# Nanobody variants against an HxlR-type helix-turn-helix protein

A protein surface rich in charged, flexible side chains is hard to grip, because a binder must compensate for the water it strips from them. The site considered here, on an HTH hxlR-type domain-containing protein from unclassified Candidatus Gracilibacteria, posed this problem across helices, strands and loops. All structures and binding effects were computed rather than measured, and may be mistaken.

Target sequence: MKKPIKQEITEHEKEYCPFTQLIHFLSKKWIIIIIKSISDGCKSFSTIEKNLVGVNPRILSNRLKELQEMGFVKKKIISETPLKAIYCLTKKGESLSKHIDSISSWAKENMKK

Starting nanobody: EVQLVESGGGLVKPGGSLRLSCAASGFTVSDNPMFWFRQAPGKEREFVSAIYWRGITSYADSVKGRFTISRDNAKNSLYLQMNSLRAEDTAVYYCVTDDYSTVDGPDYWGQGTLVTVSS

Co-folded model of the target and the binder:
Amino acid sequence: MKKPIKQEITEHEKEYCPFTQLIHFLSKKWIIIIIKSISDGCKSFSTIEKNLVGVNPRILSNRLKELQEMGFVKKKIISETPLKAIYCLTKKGESLSKHIDSISSWAKENMKK
Amino acid sequence: EVQLVESGGGLVKPGGSLRLSCAASGFTVSDNPMFWFRQAPGKEREFVSAIYWRGITSYADSVKGRFTISRDNAKNSLYLQMNSLRAEDTAVYYCVTDDYSTVDGPDYWGQGTLVTVSS
Repeated sequence: MKKPIKQEITEHEKEYCPFTQLIHFLSKKWIIIIIKSISDGCKSFSTIEKNLVGVNPRILSNRLKELQEMGFVKKKIISETPLKAIYCLTKKGESLSKHIDSISSWAKENMKK
Repeated sequence: EVQLVESGGGLVKPGGSLRLSCAASGFTVSDNPMFWFRQAPGKEREFVSAIYWRGITSYADSVKGRFTISRDNAKNSLYLQMNSLRAEDTAVYYCVTDDYSTVDGPDYWGQGTLVTVSS
């Protein structure tokens, strides 16, 4: 008797599709909420943490690093004594945020109840 | 090439007002977050005010309620209206932006304009 062949979707298939890559990233917990939290202005880590009720600070830190690595968020030092930093959307992040807003508006009209 | 040129500084008595201007070239003021920073003699640079994406504004606690940041897209210019000036507002004021096309691009700073608040 032949064993059944196990099919798996490879990471290469995910990496070659920009849309699939983006959807995978945006599906991570807190990512969309962080983008929305910053979309109306740059925010400190603590302000973002307050806006994201229940977020673990280590998870928040990791999500902000991932957003920076993806080019959506930029960390800016605004004071050195005491050290204060804020997180801002990049131009790419702002553009993405506008698309997220459009999808949100569409969902409000089309996915009631 | 990005250039930022501040103007409008000067000598003013406590309680007075000044309006700072920043003429920008090489980028579009409405498309980018813009900042005012200041540096008093013997002190480090400090944040004063910002205008972000979508026109949202932020202020340092020390200037909140007294200073107003704004921009004029037609003139590609940033403004800081400073009211109820105090001696501690004496500083060189800088117009600042970043390259928001990248996460690690350089800051762009103007040459600064001196504001002196004195009796």

Numbering is sequential along each chain, without an antibody scheme. All changes were in the nanobody, and each mutant was compared with the parent sequence, meaning the best design up to that point.

## Lysine in place of Asp98

Asp98, in CDR3, formed salt bridges with target Lys74 and Lys76. The mutant was predicted to bind more weakly. It had no reliable pose, plausibly because the reversed charge repelled those lysines.

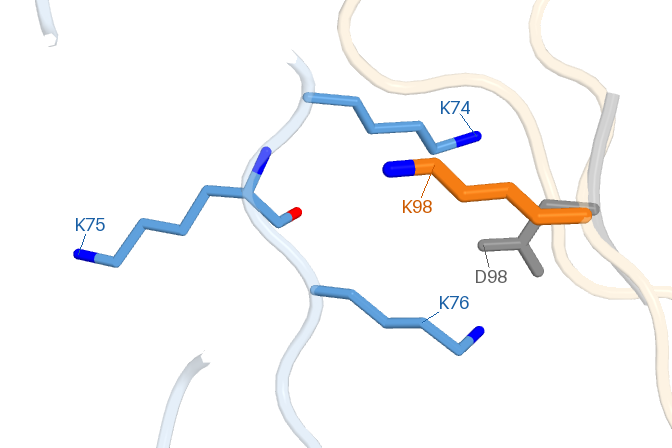
Lysine (orange) in place of Asp98 (gray), overlaid on the parent pose, with target Lys74, Lys75 and Lys76 in blue. Each close-up shows one of several predicted models, with close polar atoms joined by dashes; the discussion ignores those that don't recur across predictions.

## Arginine in place of Trp53

Trp53, in CDR2, hydrogen-bonded to the target's Leu89 backbone and lay against Leu89, Thr90, Lys91 and Glu94. Arginine was predicted to weaken binding. No dependable pose emerged, perhaps for want of the broad indole ring.

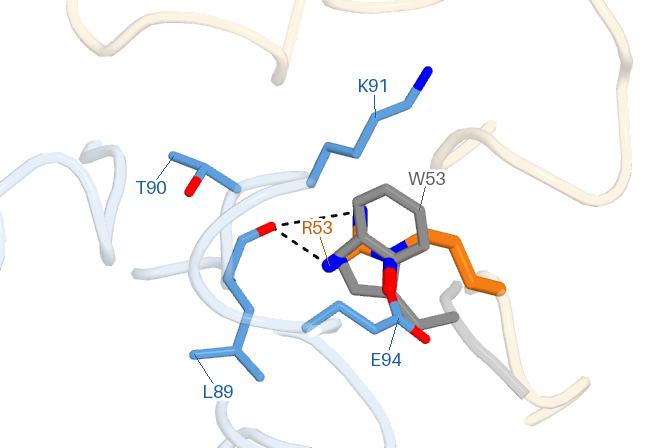
Arginine in place of Trp53, beside target Leu89, Thr90, Lys91 and Glu94.

## Tyrosine in place of Val96, threonine in place of Ser101

In CDR3, Val96 had no steady target contact, and Ser101 grazed target Lys91. The mutant outperformed in silico and became the parent sequence. Tyr96 rested against target Lys76 and hydrogen-bonded to it, while Thr101 still only grazed Lys91. The tyrosine may have helped, but neither change was tested alone.

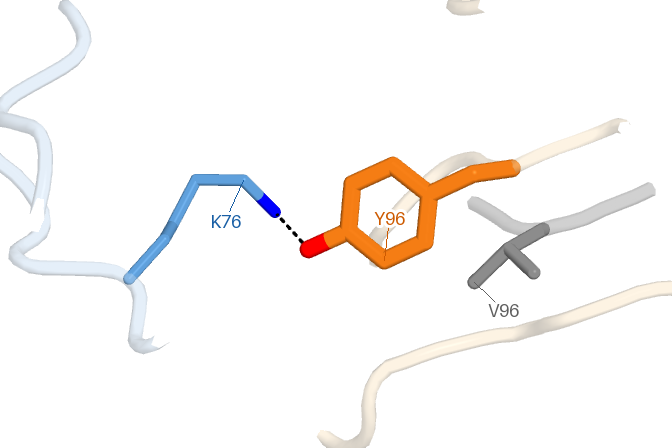
Tyrosine in place of Val96, beside target Lys76.

## Valine in place of Phe35, proline in place of Asp99

Phe35, in CDR1, lightly touched target Cys42 and Ile86 in this parent, and the backbone of Asp99, in CDR3, hydrogen-bonded to target Lys74. The mutant was a far poorer predicted binder. It could not be placed reliably. Proline may have distorted the loop, or the smaller valine left a gap.

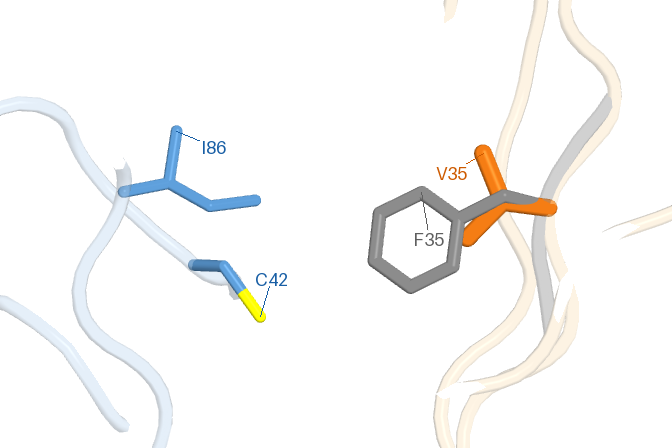
Valine in place of Phe35, overlaid on the parent pose, with target Cys42 and Ile86.

## Valine in place of Tyr96, phenylalanine in place of Tyr100

Both CDR3 tyrosines lay against target Lys76, and Tyr100 shared a backbone hydrogen bond with target Lys91. The mutant was predicted to bind more tightly and was carried forward.

Phe100 kept the backbone bond and settled against target Lys74 and Cys88, while the restored Val96 only brushed Lys76. Framework Phe37 gained contact with target Lys76, and framework Glu44 hydrogen-bonded to target Thr81, although nanobody Thr102 lost its backbone bond to Lys74. A ring without a hydroxyl may better suit cysteine and lysine's hydrocarbon stem, but either change could have contributed.

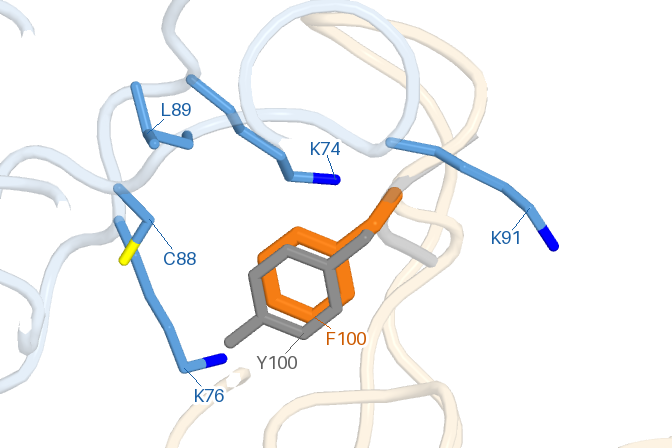
Phenylalanine in place of Tyr100, with target Lys74, Lys76, Cys88 and Lys91.

## Glutamate in place of Asp107

Asp107, in CDR3, now scarcely reached target Lys76. This change was predicted to strengthen binding and was retained. Glu107 formed a salt bridge with Lys76, probably because its extra methylene brought the same charge within reach.

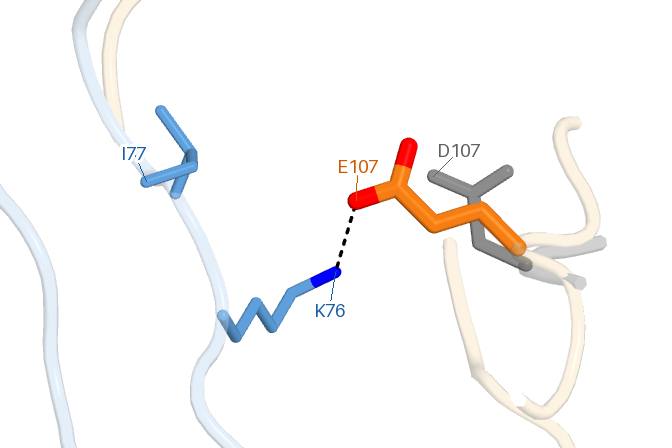
Glutamate in place of Asp107, beside target Lys76 and Ile77.

## Lysine in place of Tyr52

Tyr52, in CDR2, covered target Gly41 and Cys42. The mutant was predicted to bind far more weakly. Its pose was uncertain, but a flexible, charged chain seemed a poor substitute for a flat ring against this loop.

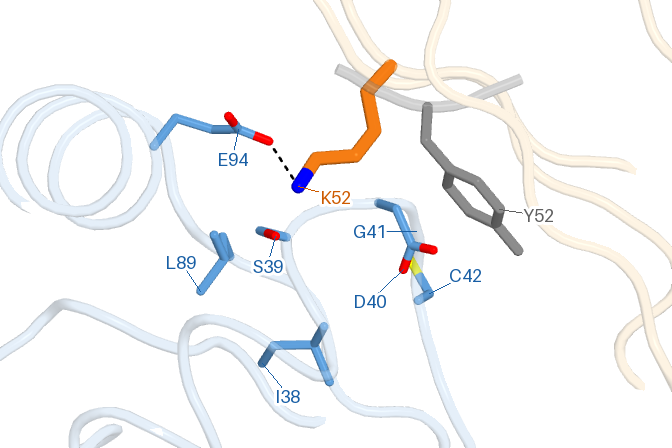
Lysine in place of Tyr52, near target Asp40, Gly41 and Cys42.

## Glutamate in place of Phe35, lysine in place of Trp53

Phe35 now leaned on target Lys76, while Trp53 lay along target Leu89 to Lys91 and Glu94. The mutant greatly underperformed in silico, with no credible pose. Potentially complementary charges apparently could not replace aromatic packing at one or both positions.

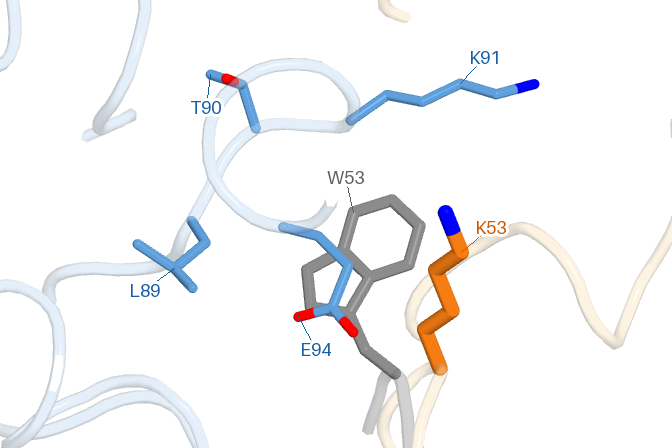
Lysine in place of Trp53, overlaid on the parent pose, with target Leu89 to Lys91 and Glu94.

## Tryptophan in place of Asp98, aspartate in place of Gly105

Asp98 paired with target Lys74 and Lys76, and the backbone of Gly105, also in CDR3, hydrogen-bonded to Lys74. The changes were predicted to weaken binding sharply. No trustworthy pose resulted. Lost charge pairing, or crowding at either position, could have been responsible.

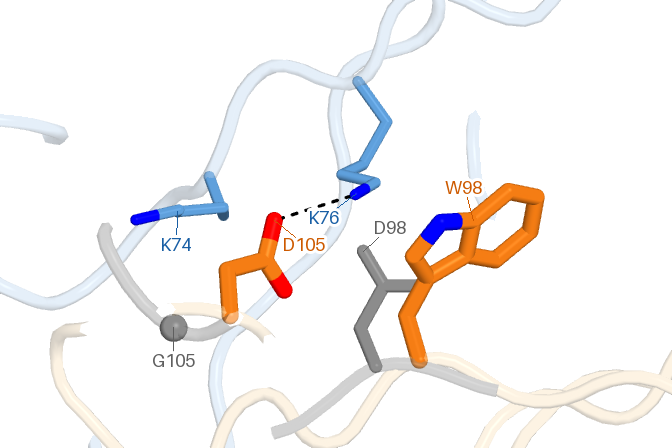
Tryptophan in place of Asp98 and aspartate in place of Gly105, with target Lys74 and Lys76.

## Arginine in place of Trp53, lysine in place of Arg54

Trp53 covered the target's Leu89 stretch. Its CDR2 neighbor Arg54 formed salt bridges with target Glu94 and Asp101 and hydrogen-bonded to Ser97. This mutant was a much poorer predicted binder.

Arg53 kept the Leu89 backbone bond and paired with Glu94, but no longer packed along Leu89 to Lys91. Lys54 turned to target Ser39, and nanobody Asp98 lost its packing against target Lys74. The new salt bridge apparently did not repay these losses.

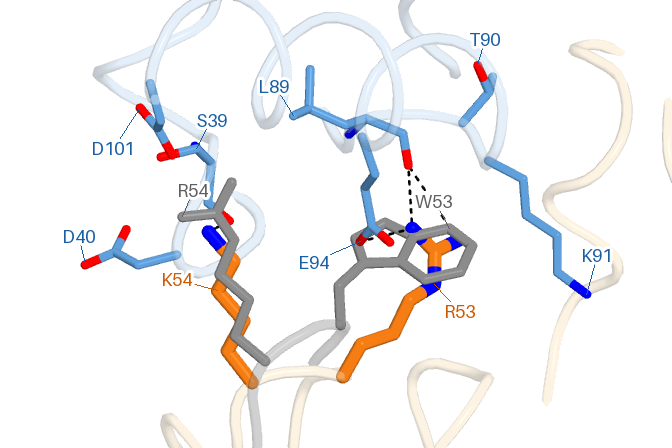
Arginine in place of Trp53 and lysine in place of Arg54, with target Ser39, Leu89, Glu94 and Asp101.

## Tyrosine in place of Arg54, glutamine in place of Glu107

Arg54 paired with target Glu94 and Asp101, and Glu107 with target Lys76. The mutant was predicted to bind much more weakly. It lacked a reliable pose, possibly because both replacements removed a complementary charge.

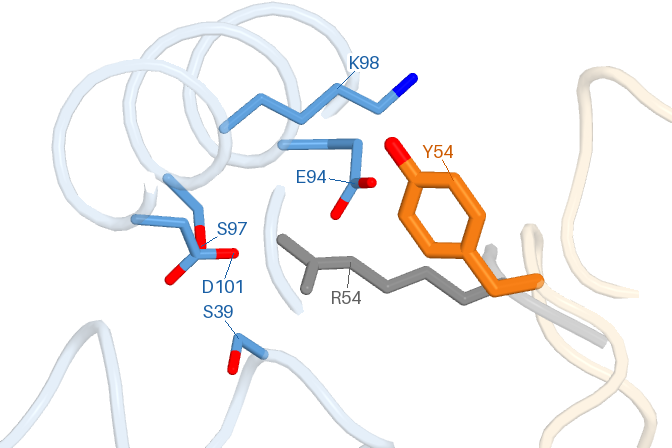
Tyrosine in place of Arg54, overlaid on the parent pose, with target Glu94, Ser97 and Asp101.

## Tyrosine in place of Trp53, glutamine in place of Asp98

Trp53 bonded to the target's Leu89 backbone, and Asp98 bridged target Lys74 and Lys76. The mutant underperformed heavily in silico, and its placement was unresolved. Tyrosine may not reproduce the indole's geometry, though losing the acid could also explain the result.

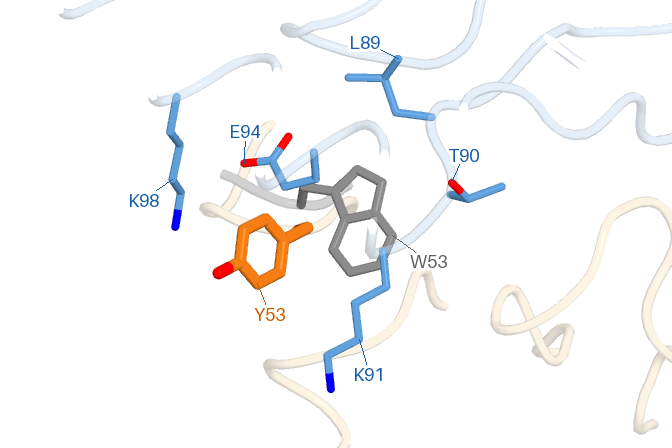
Tyrosine in place of Trp53, overlaid on the parent pose, with target Leu89 to Lys91 and Glu94.

## Leucine in place of Phe35, alanine in place of Phe100

Phe35 contacted target Lys76, and Phe100 sat against target Lys74 and Cys88. These changes were predicted to weaken binding greatly. No convincing pose remained, perhaps because the smaller side chains left the target's strands poorly covered.

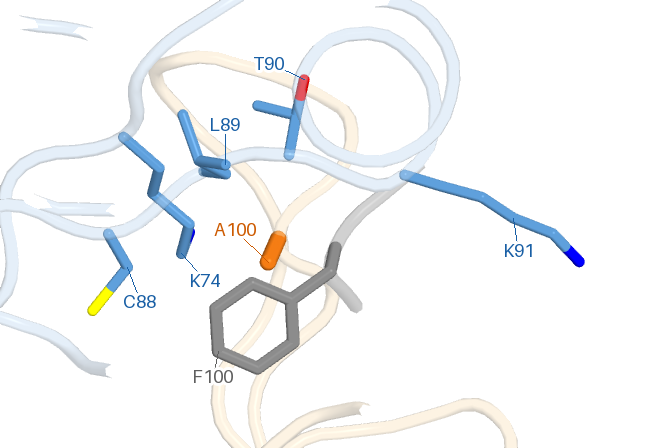
Alanine in place of Phe100, overlaid on the parent pose, with target Lys74, Cys88 and Lys91.

## Histidine in place of Arg54

Arg54 engaged Glu94, Ser97 and Asp101 on a target helix. The mutant was a poorer predicted binder. His54 merely brushed target Ser39 and Glu94, while nanobody Trp53 lost its bond to Leu89 and its contact with Thr90. Shorter and mostly neutral, histidine probably could not span the acids.

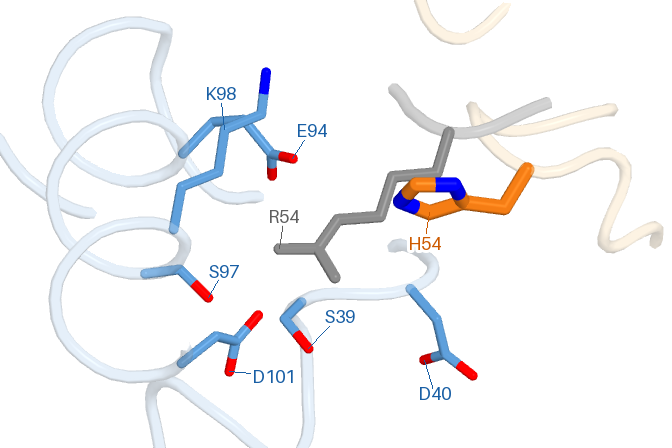
Histidine in place of Arg54, with target Ser39, Glu94, Ser97 and Asp101.

## Glutamine in place of both Trp53 and Thr101

Trp53 rested on target Leu89 to Lys91 and Glu94, whereas Thr101 only skimmed Lys91. The mutant was predicted to bind far more weakly, with no settled pose. Loss of the indole seemed the likelier cause, though it was not isolated here.

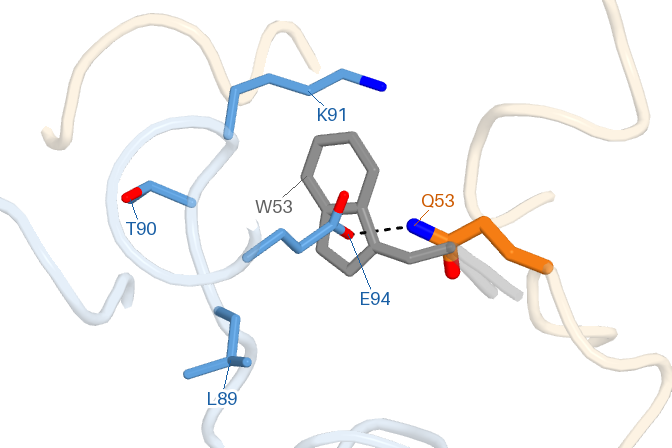
Glutamine in place of Trp53, beside target Leu89, Thr90, Lys91 and Glu94.

## Isoleucine in place of Asp98, glutamate in place of Asp104

Asp98 paired with target Lys74 and Lys76, while Asp104, also in CDR3, hardly met Lys74. The mutant underperformed by a wide margin in silico. Its contacts were uncertain, but removal of the charge at position 98 was again a plausible cause.

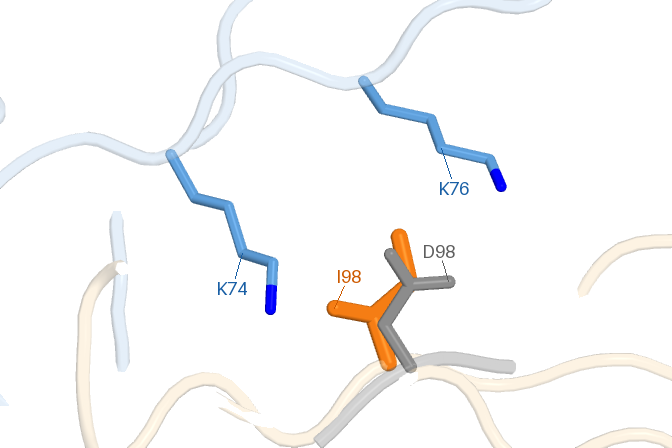
Isoleucine in place of Asp98, beside target Lys74 and Lys76.

## The final design and what the predictions favor

The best design carried phenylalanine in place of Tyr100, threonine in place of Ser101 and glutamate in place of Asp107. It was a far better predicted binder than the start, with moderate confidence in its modelled interface.

Final sequence: EVQLVESGGGLVKPGGSLRLSCAASGFTVSDNPMFWFRQAPGKEREFVSAIYWRGITSYADSVKGRFTISRDNAKNSLYLQMNSLRAEDTAVYYCVTDDFTTVDGPEYWGQGTLVTVSS

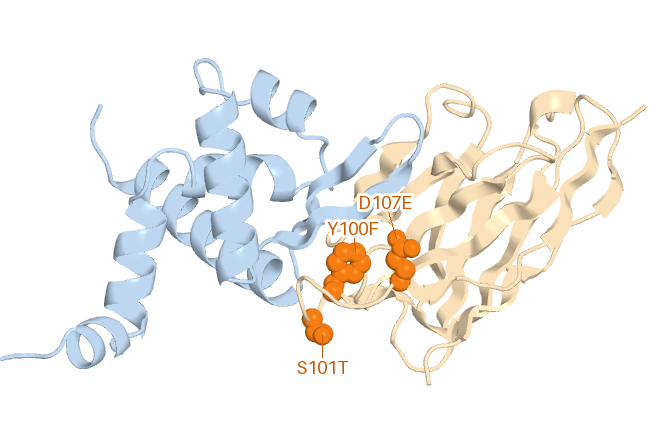
The final complex, with the target pale blue, the nanobody pale orange and side chains differing from the start as orange spheres.

Around target Lys74 and Lys76, the predictions favored acids for the charged tips and aromatic rings for the stems. The nanobody supplied Asp98 and the longer Glu107, together with Phe35, Phe37 and Phe100. In CDR2, they favored a flat ring at position 52 over target Gly41 and Cys42, tryptophan at 53 along the Leu89 stretch, and arginine at 54 facing target Glu94 and Asp101.

They disfavored removing or reversing the charge at 98, replacing Arg54, and trading interface aromatics for small or charged residues. Evidence at positions 35, 99, 100, 101 and 105 came only from paired changes, so their individual preferences remained less certain.